# Shaping a minibinder against the kinase Pkn1

Target sequence: MGSCCSPSSADLTSPRHGTPLDAPTDQPHTTTTRTPGEFADIPTGTFTMGDHHHEGNPKDGETPIHQVNLPAFRMQTTTVTNTHFQEFIDATGYRTTAEHFGISAVFYATFQGQRSDILNQAAGVPWWLAVQGADWRHPDGPASTLTGREDHPVVHVSFDDAQAYCAWAGTRLPTEAEWEYAARGGLQGQRLAWGDELTPGGEWNCNIWQGQFPHENTAEDGYLTTAPVHTYHPNGYGLWQMAGNVWEWCQDWFDADYYSHSPVDDPHGPETGRRRVLRGGSYLCHDSYCNRYRVAARNSNTPDSTSGNISFRVVR

Starting binder sequence: DDDDDDRFYLDLYLYNASGEDDEDDFEFITELFIDYYSKEKNYKAYVEKFEYDEDGKYYYARLFLEKR

Folding the sequences together gives this model.
């Protein structure tokens, strides 16, 4: 019954005290003279978007496969790291959604804090704890730090936080189509960002769960939680970690029926919605429970939701 | 014919743990899982083992669960 997906803000049983959206509605007043991170050129092109292998959950809306044309764009080669996000915070004084709520979702097996910091379990998903004082600086709870994680993805960031970062950095979130096109790395119709086999030649190319979720992680890919952003190999466009590690926000609203109505040219998703698109899967994905580390896989969450396995990367 | 889904063990871990502060945390986390299975899923639930592995730096608990 568990889920590798992050819990939504509604799944946490604690009330959302002072759920003000001040951070997402006010853009930072300063911008940077230099965008953090390195960017790859993604060529103009056409691809067939969606699930070519009929492996997706029907509710995720990965079909029909359909043609998409995209203009060229630049994509950050990694997710935004804690170092990159620190520059944004230092320059602007921005307070994240999780810092404002005072609560975020933490996976139970790596919790670091005091028992009074654990407010509850997420509804229906007991391995997610609602933790007071968990945020991007305290990814496992208030006693945790970013020491040794400077080059890991920033986590506990909402869609609204990602938008605020983009406004400062002079970037934007990718569309869902841009994300999938870039993640496919010049390959056509493959299951994964690198090909059809999960462990080609017996080697792991992504950070996902091994063992019996949510109880024992054998860590065959080398990691219990997030991995550094330059772990494994880049894809054909030079992009790292397009499968596993962390979920990545995309700009689109999620709609399970969208592919049936998608325009061919530069689709941006529906005009309205309740949940924003997440792509890529995370370190908690496991094929016995969730196969959302496939390149075609889709997920979603509310714009104010945060957890220890959601991050983003940017485009320009 | 086997009803293994009526009775089973659930193993819980708290990784990167040291000392007594983490023990208190894990005792509470274990209680939350017991409450979840007993109250929301209607199991008879109790802790069968509770240990600390000094070499691995983790706490471990084994819960016994039986459908009522």
């Amino acid at each position: 019954m568990g889920s590798c997906c992050s819990p939504s803000s509604a799944d946490l049983t604690s009330p959302r005290h002072g759920t003000p959206l001040d951070a997402p509605t006010d853009q930072p007043h300063t911008t940077t003279t230099r965008t953090p991170g390195e960017f790859a050129d993604i060529p103009t092109g056409t691809f067939t978007m969606g699930d070519h292998h009929h492996e997706g959950n029907p509710k995720d809306g990965e079909t029909p496969i359909h043609q998409v044309n995209l203009p060229a764009f630049r994509m950050q080669t990694t997710t935004v790291t804690n170092t990159h996000f620190q520059e944004f915070i230092d320059a602007t004084g921005y307070r994240t959604t999780a810092e404002h709520f005072g609560i975020s979702a933490v996976f139970y097996a790596t919790f670091q804090g005091q028992r009074s910091d654990i407010l509850n379990q997420a509804a229906g998903v007991p391995w997610w704890l609602a933790v007071q004082g968990a945020d991007w600086r305290h990814p496992d709870g208030p006693a945790s730090t970013l020491t040794g994680r400077e080059d890991h993805p920033v986590v506990h960031v909402s869609f609204d936080d990602a938008q605020a970062y983009c406004a400062w950095a002079g970037t934007r979130l990718p569309t869902e189509a841009e994300w999938e096109y870039a993640a496919r790395g010049g390959l056509q119709g493959q299951r994964l960002a690198w090909g059809d086999e999960l462990t080609p030649g017996g080697e792991w190319n992504c950070n996902i769960w091994q063992g019996q979720f949510p109880h024992e992680n054998t860590a065959e890919d080398g990691y219990l939680t997030t991995a550094p952003v330059h772990t494994y190999h880049p894809n054909g466009y030079g992009l790292w970690q397009m499968a596993g590690n962390v979920w990545e926000w995309c700009q689109d609203w999620f709609d399970a029926d969208y592919y049936s109505h998608s325009p061919v040219d530069d689709p941006h998703g529906p005009e309205t919605g309740r949940r924003r698109v997440l792509r890529g899967g995370s370190y908690l994905c496991h094929d016995s429970y969730c196969n959302r580390y496939r390149v075609a896989a889709r997920n979603s969450n509310t714009p104010d939701s945060t957890s220890g396995n959601i991050s983003f990367r940017v485009v320009r | 014919d086997d009803d293994d889904d009526d009775r089973f063990y659930l193993d819980l871990y708290l990784y990167n743990a040291s000392g007594e502060d983490d023990e208190d945390d894990f005792e509470f986390i274990t209680e939350l899982f017991i409450d979840y299975y007993s109250k929301e899923k209607n199991y008879k639930a109790y802790v069968e083992k509770f240990e600390y592995d000094e070499d691995g730096k983790y706490y471990y608990a084994r819960l016994f669960l039986e459908k009522r």

The target is the serine/threonine-protein kinase Pkn1, possibly just one domain of it. The site is mostly loops, spanning Tyr108 to Leu129 and Pro214 to Leu224, with Arg115 in a helix and Asn120, Gln121 and Leu129 in strands. The binder has 68 residues, so every residue numbered above 100 belongs to the target.

The binder presents its first strand and first helix. The strand runs past target His215 and makes a backbone hydrogen bond from Tyr15 to Ala109. The helix sets Ile29 and Phe33 against hydrophobic side chains, while Asp24 and Glu31 form salt bridges with Arg115.

All structures here are computed, and so is every judgment of whether a mutation helps, harms or preserves binding. Each round mutates the parent, meaning the best design so far, and is compared with it.

## Round 1

We begin with Asp11→Asn/Asp25→Ala/Phe28→Ala. Asp11, on the strand, hydrogen-bonds through its backbone to His215. On the helix, Asp25 lies against Phe111 and Gln114 and hydrogen-bonds to the Arg115 backbone, while Phe28 covers Arg115 and Ile118.

The variant ranks higher and becomes the parent. Asn11 keeps the backbone bond, Ala25 touches only Phe111, and Ala28 only Arg115. The interface has shed contacts, so perhaps the gain comes from removing a carboxylate beside a hydrophobic ring. This round alone cannot apportion the credit.

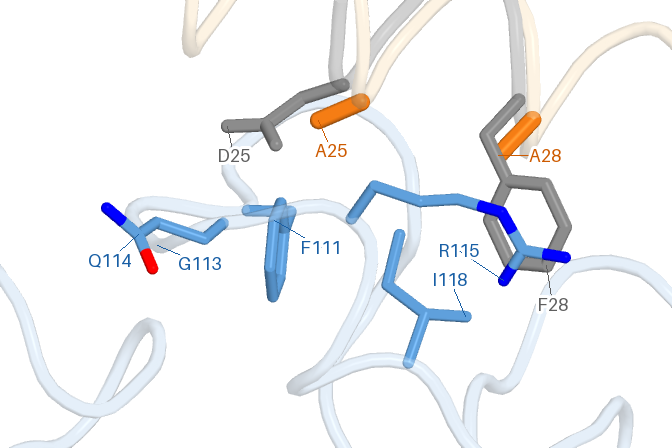
Asp25→Ala and Phe28→Ala near Phe111, Gln114, Arg115 and Ile118, with old side chains in gray, new ones in orange and target residues in blue. Here and below, any dashes link polar atoms that lie close in one sampled model; the description keeps to bonds found in a majority of the models.

## Round 2

Asp2→Ile alters the binder's acidic N-terminal loop, where Asp2 has no persistent contact with the target.

The ranking is essentially unchanged, and the parent stays. Ile2 finds no lasting partner either, which probably explains why such a different side chain matters so little.

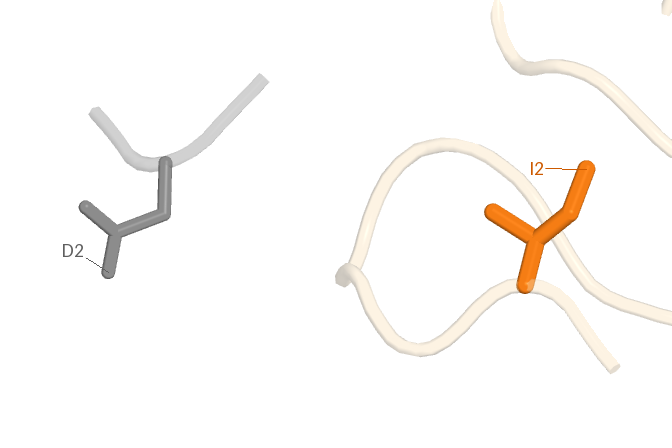
Asp2→Ile, with the parent laid onto the new pose and no target residue near enough to draw.

## Round 3

Tyr13→Phe/Phe33→Val/Tyr36→Asn changes both strand and helix. Tyr13 rests on His215 and Glu216, Phe33 on Tyr108, Pro126 and Trp127, and Tyr36 on Pro126.

By the model, this variant is far less likely to bind, and it is dropped. It cannot be placed reliably on the target, so there are no new contacts to read. Removing both helix rings around Pro126 seems a likelier cause than losing the Tyr13 hydroxyl, though the effects are not separated.

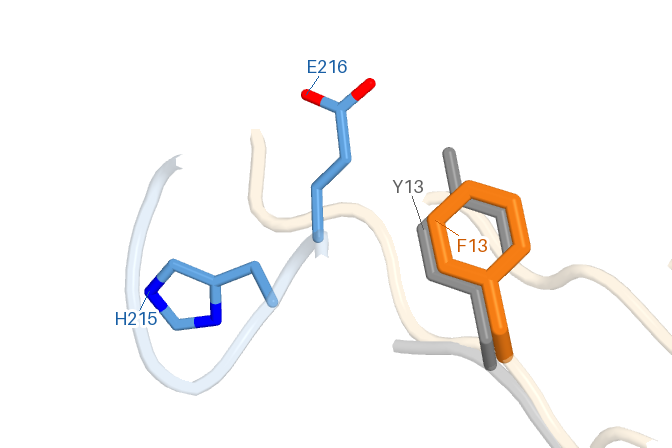
Tyr13→Phe with target His215 and Glu216.

## Round 4

Next comes Leu12→Val/Leu14→Phe/Leu32→Met. In the parent, the strand's Leu12 touches Tyr108, Leu14 touches Ala109 and Phe111, and the helix's Leu32 meets Gln121.

The combination ranks lower and is not kept. Val12 adds His215 and Met32 adds Ile118, but Phe14 trades its partners for Tyr108. The backbone bond to His215 passes from Asn11 to Tyr13, whose packing there is lost, while Tyr15 and Asn16 gain bonds to the backbones of Asn217 and Thr110. The strand appears to reseat itself, with new hydrogen bonds that do not repay the disturbed fit.

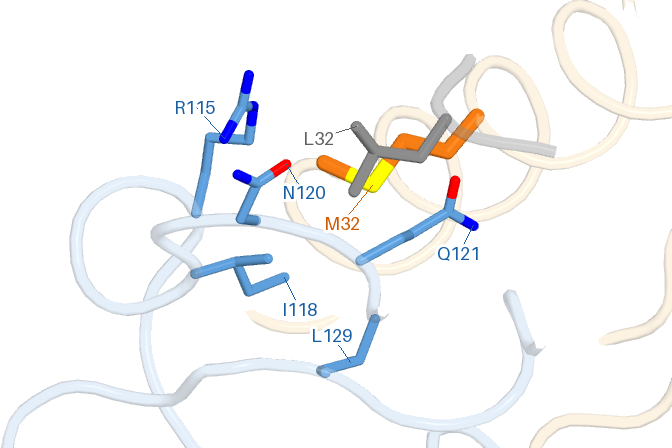
Leu32→Met among target Arg115, Ile118, Asn120, Gln121 and Leu129.

## Round 5

In Leu14→Phe/Phe33→His/Tyr36→Ile, the outgoing leucine contacts Ala109 and Phe111, the phenylalanine spans Tyr108, Pro126 and Trp127, and the tyrosine lies on Pro126.

These mutations are predicted to destabilize the complex severely, so the parent stands. Phe14 again moves to Tyr108, and His33 retains only Pro126. Ile36 reaches Gln121 as well as Pro126, and Asn16 picks up Gln112. A smaller, more polar ring at 33 plausibly suits the aromatic patch poorly, although the other mutations may share the blame.

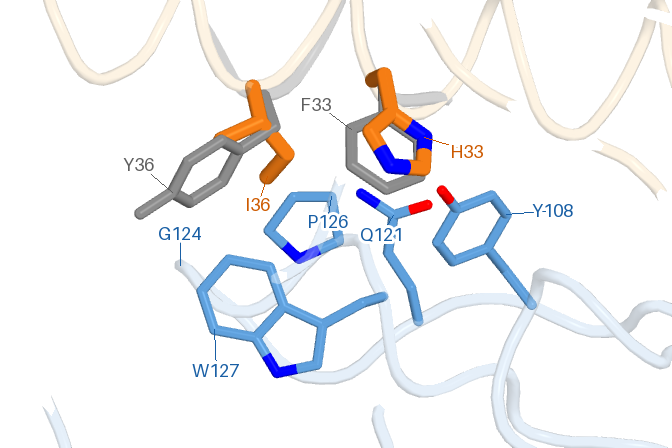
Phe33→His and Tyr36→Ile beside target Tyr108, Gln121, Pro126 and Trp127.

## Round 6

Phe33→Ala, on its own, removes the ring that contacts Tyr108, Pro126 and Trp127.

The mutant ranks much lower and is discarded. Ala33 reaches only Pro126, and the loss spreads along the helix: Ile29 leaves Phe111 and Leu32 leaves Gln121. The ring therefore seems both to cover hydrophobic surface and to hold its neighbors in place. This supports the suspicion that position 33 contributed in rounds 3 and 5.

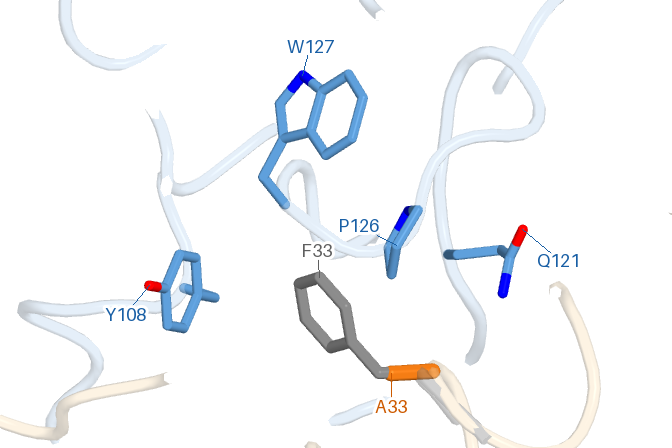
Phe33→Ala facing target Tyr108, Gln121, Pro126 and Trp127.

## Round 7

Tyr36→Met replaces the ring lying on Pro126 with a flexible, nonpolar chain.

The model finds this design less likely to bind, and Tyr36 stays. Met36 still touches Pro126, but Phe33 loses Trp127. Aromatic faces stack well on proline, and the tyrosine may steady this end of the helix in a way methionine cannot.

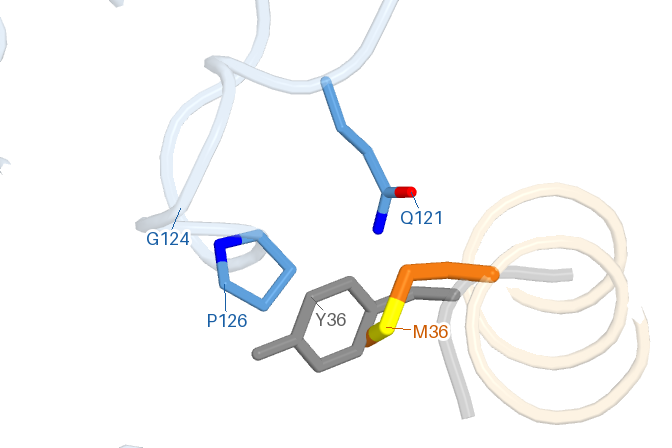
Tyr36→Met near target Gln121, Gly124 and Pro126.

## Round 8

This round combines Leu12→Arg/Ala25→Phe/Glu40→Ile. Leu12 sits against Tyr108 and Ala25 against Phe111, while Glu40, farther along the helix, has no regular target partner.

The variant falls far lower in the ranking and is set aside, with no trustworthy bound arrangement to inspect. Arg12 would bring charge into a hydrophobic contact, and Phe25 would put a large ring where a methyl group already meets the target. Either could be responsible.

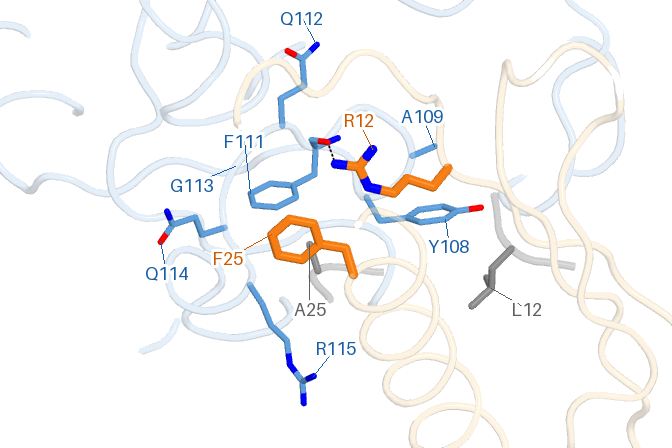
Ala25→Phe and Leu12→Arg with target Tyr108, Ala109 and the stretch from Phe111 to Arg115.

## Round 9

Ala28→Asp/Leu32→Ser/Tyr36→Trp changes successive turns of the helix, which contact Arg115, Gln121 and Pro126, respectively.

A large destabilization of the complex is predicted, and the parent is retained. Much of the new interface looks attractive: Asp28 forms a salt bridge with Arg115, and Trp36 contacts Gly124, Pro126 and Trp127 while hydrogen-bonding to the Gly124 backbone. Phe33 gains Pro214 and His215, and Tyr37 bonds to His215. However, Ser32 only grazes Gln121 and Pro126, and Ile29 loses Phe111. The helix may have shifted, gaining peripheral contacts at the expense of its central packing.

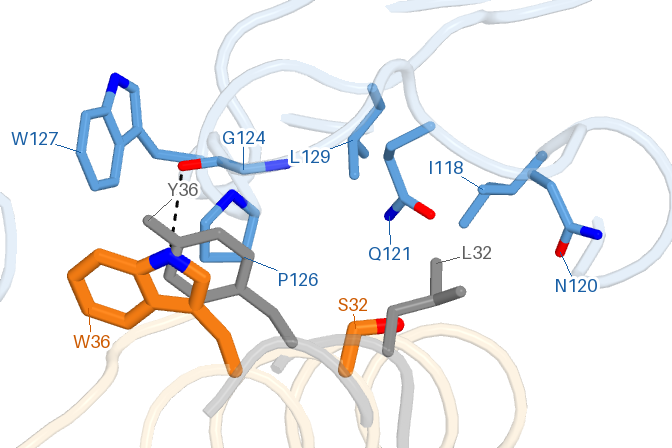
Tyr36→Trp and Leu32→Ser around target Ile118, Gln121, Gly124, Pro126 and Trp127.

## Round 10

The mutations here are Asp21→Glu/Ala28→His/Tyr36→Ser. In the parent helix, Asp21 hydrogen-bonds to Gln114, Ala28 touches Arg115, and Tyr36 covers Pro126.

This design ranks lower and goes no further. Glu21 keeps the bond and also leans on Gln114, His28 extends to Ile118, and the Asp24 backbone gains a bond to Arg115. Ser36, though, scarcely reaches Gln121 or Pro126. Given round 7, the missing tyrosine is a reasonable suspect.

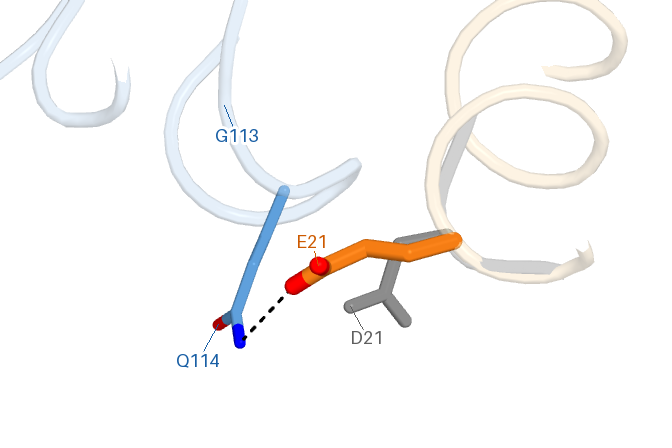
Asp21→Glu next to target Gly113 and Gln114.

## Round 11

Ala25→Asp restores the starting residue where the parent's methyl group touches Phe111, leaving Asn11 and Ala28 in place.

The reversion is far less likely to bind, according to the model, so alanine stays. Asp25 keeps Phe111 and recovers both the Gln114 contact and the hydrogen bond to the Arg115 backbone. Those gains presumably fail to cover the cost of crowding a carboxylate against the target and stripping away its water. The result suggests that Ala25 contributed to the improvement in round 1.

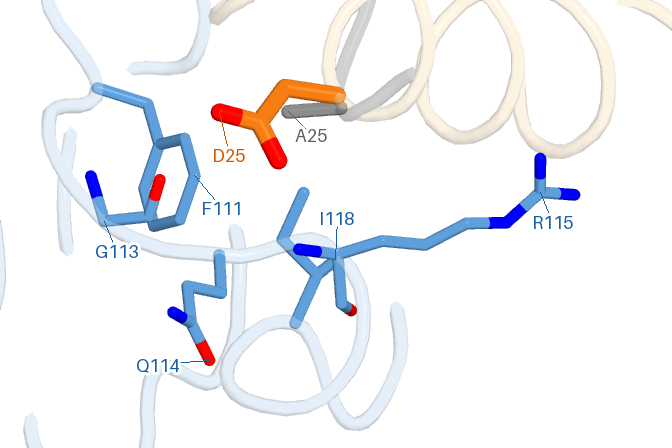
Ala25→Asp beside target Phe111, Gly113, Gln114, Arg115 and Ile118.

## Round 12

Leu12→Asn/Ile29→Met/Tyr36→Leu involves the middle of the interface and one edge. Ile29 nestles among Tyr108, Phe111, Ile118 and Leu129, Leu12 also touches Tyr108, and Tyr36 rests on Pro126.

It ranks far lower and is abandoned. The prediction settles on no convincing complex. A polar group beside Tyr108, a more flexible chain in the hydrophobic cluster and the loss of the ring over Pro126 are all possible causes.

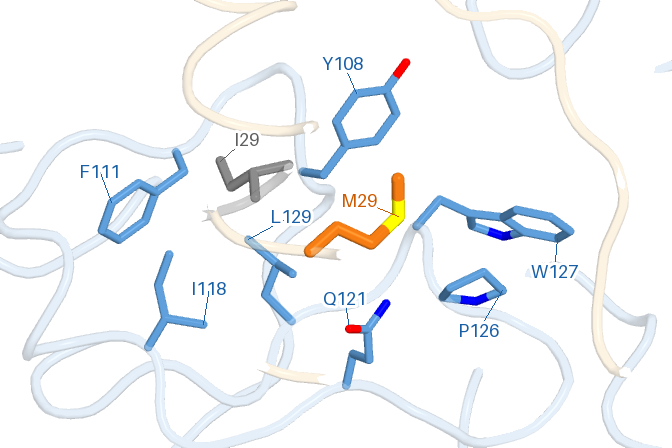
Ile29→Met with target Tyr108, Phe111, Ile118, Leu129 and nearby residues.

## Round 13

Tyr36→Arg puts a long, positively charged side chain in place of the ring on Pro126.

This single mutation is predicted to destabilize the complex greatly, and it is not adopted. No dependable binding geometry emerges. The neighboring target loop is largely nonpolar and offers no acidic partner, which may be why arginine fares even worse than methionine.

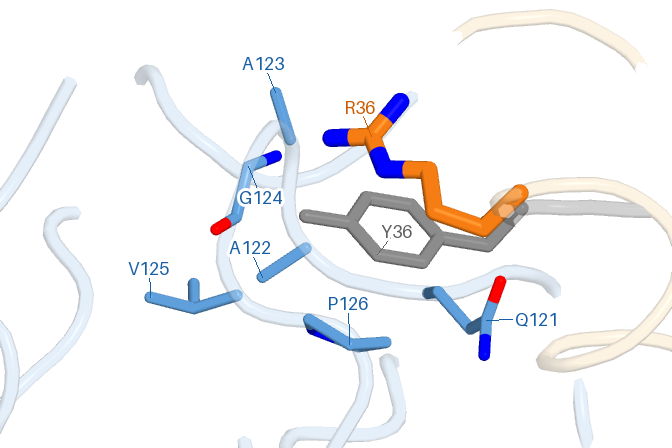
Tyr36→Arg, with the variant laid onto the parent's pose, alongside target Gln121 through Pro126.

## Round 14

Leu12→Phe/Ile29→Val/Phe33→Leu keeps each position hydrophobic but redistributes the bulk. All the outgoing residues touch Tyr108, with Ile29 also meeting Phe111, Ile118 and Leu129, and Phe33 meeting Pro126 and Trp127.

Binding becomes much less likely in the model, and the parent holds. Val29 loses Phe111 and Ile118, and Leu33 keeps only Pro126. Phe12 adds His215, Phe26 reaches Tyr108, and Tyr15 bonds to the Asn217 backbone. Greasy character alone appears insufficient, since the smaller helix side chains no longer span their partners.

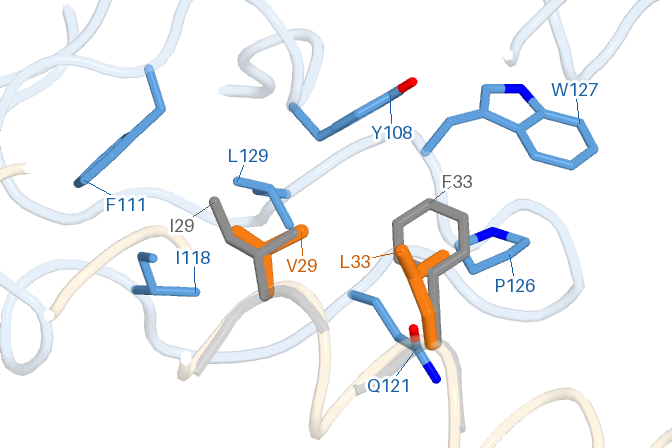
Ile29→Val and Phe33→Leu against target Tyr108, Phe111, Ile118, Pro126, Trp127 and Leu129.

## Round 15

Ala25→Glu introduces a longer acidic side chain at the helix position that touches Phe111.

The variant ranks much lower, leaving Ala25 in place. Glu25 contacts Phe111, Gly113 and Gln114 but forms no salt bridge. Taken with aspartate, and less directly with the phenylalanine in round 8, this suggests a tight spot best served by a small, uncharged residue.

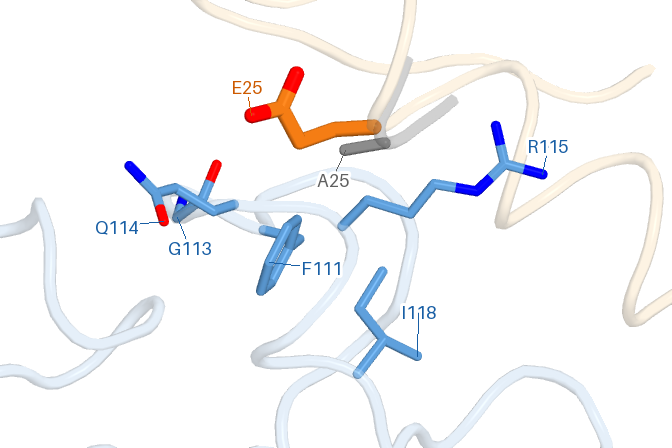
Ala25→Glu near target Phe111, Gly113, Gln114 and Arg115.

## Round 16

Phe33→Trp enlarges the ring that lies against Tyr108, Pro126 and Trp127.

The mutation is predicted to stabilize the complex and is carried forward. Trp33 keeps all of those partners and also reaches His215. The broader indole probably fills more of the space between the two target segments, consistent with the losses seen whenever this side chain was made smaller.

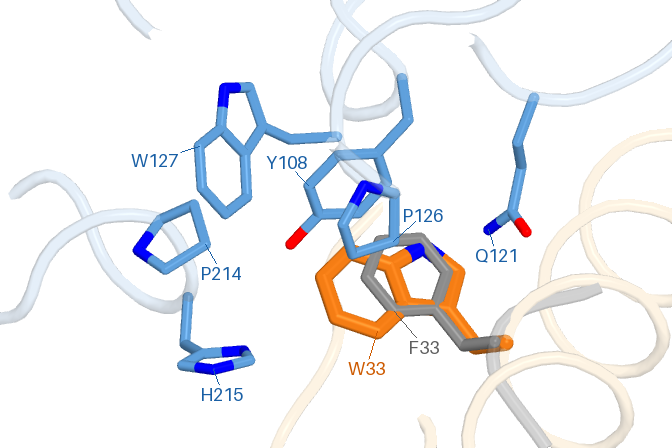
Phe33→Trp among target Tyr108, Pro126, Trp127, Pro214 and His215.

## The resulting design

The best design is the round 16 variant, carrying Asp11→Asn/Asp25→Ala/Phe28→Ala/Phe33→Trp. It ranks far higher than the starting binder, and its interface is predicted with confidence.

Final binder sequence: DDDDDDRFYLNLYLYNASGEDDEDAFEAITELWIDYYSKEKNYKAYVEKFEYDEDGKYYYARLFLEKR

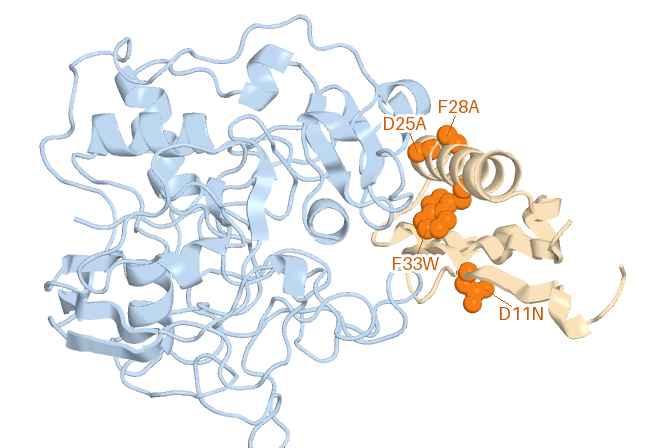
The whole final complex, with the target in pale blue, the binder in pale orange and the side chains that differ from the start as orange spheres.

## What this target wants

The predictions favor a helix anchored by a large aromatic at binder position 33, with tryptophan the best tried, covering target Tyr108, Pro126 and Trp127 and extending to His215. Position 25 wants a small, uncharged residue against Phe111, and position 36 does best with tyrosine on Pro126. Single mutations support each of these preferences.

Ile29 in the hydrophobic cluster and leucines at 12, 14 and 32 also look worth keeping, though they were only changed in combination. The favored design retains the strand's backbone bonds to Ala109 and His215, and the salt bridges from Asp24 and Glu31 to Arg115. Asn11 and Ala28 are compatible with it, but their individual value is unknown.

The predictions argue against shrinking position 33, placing an acid at 25, or putting methionine or arginine at 36. Extra hydrogen bonds and salt bridges did not rescue variants whose hydrophobic fit was disturbed, so that fit should come first.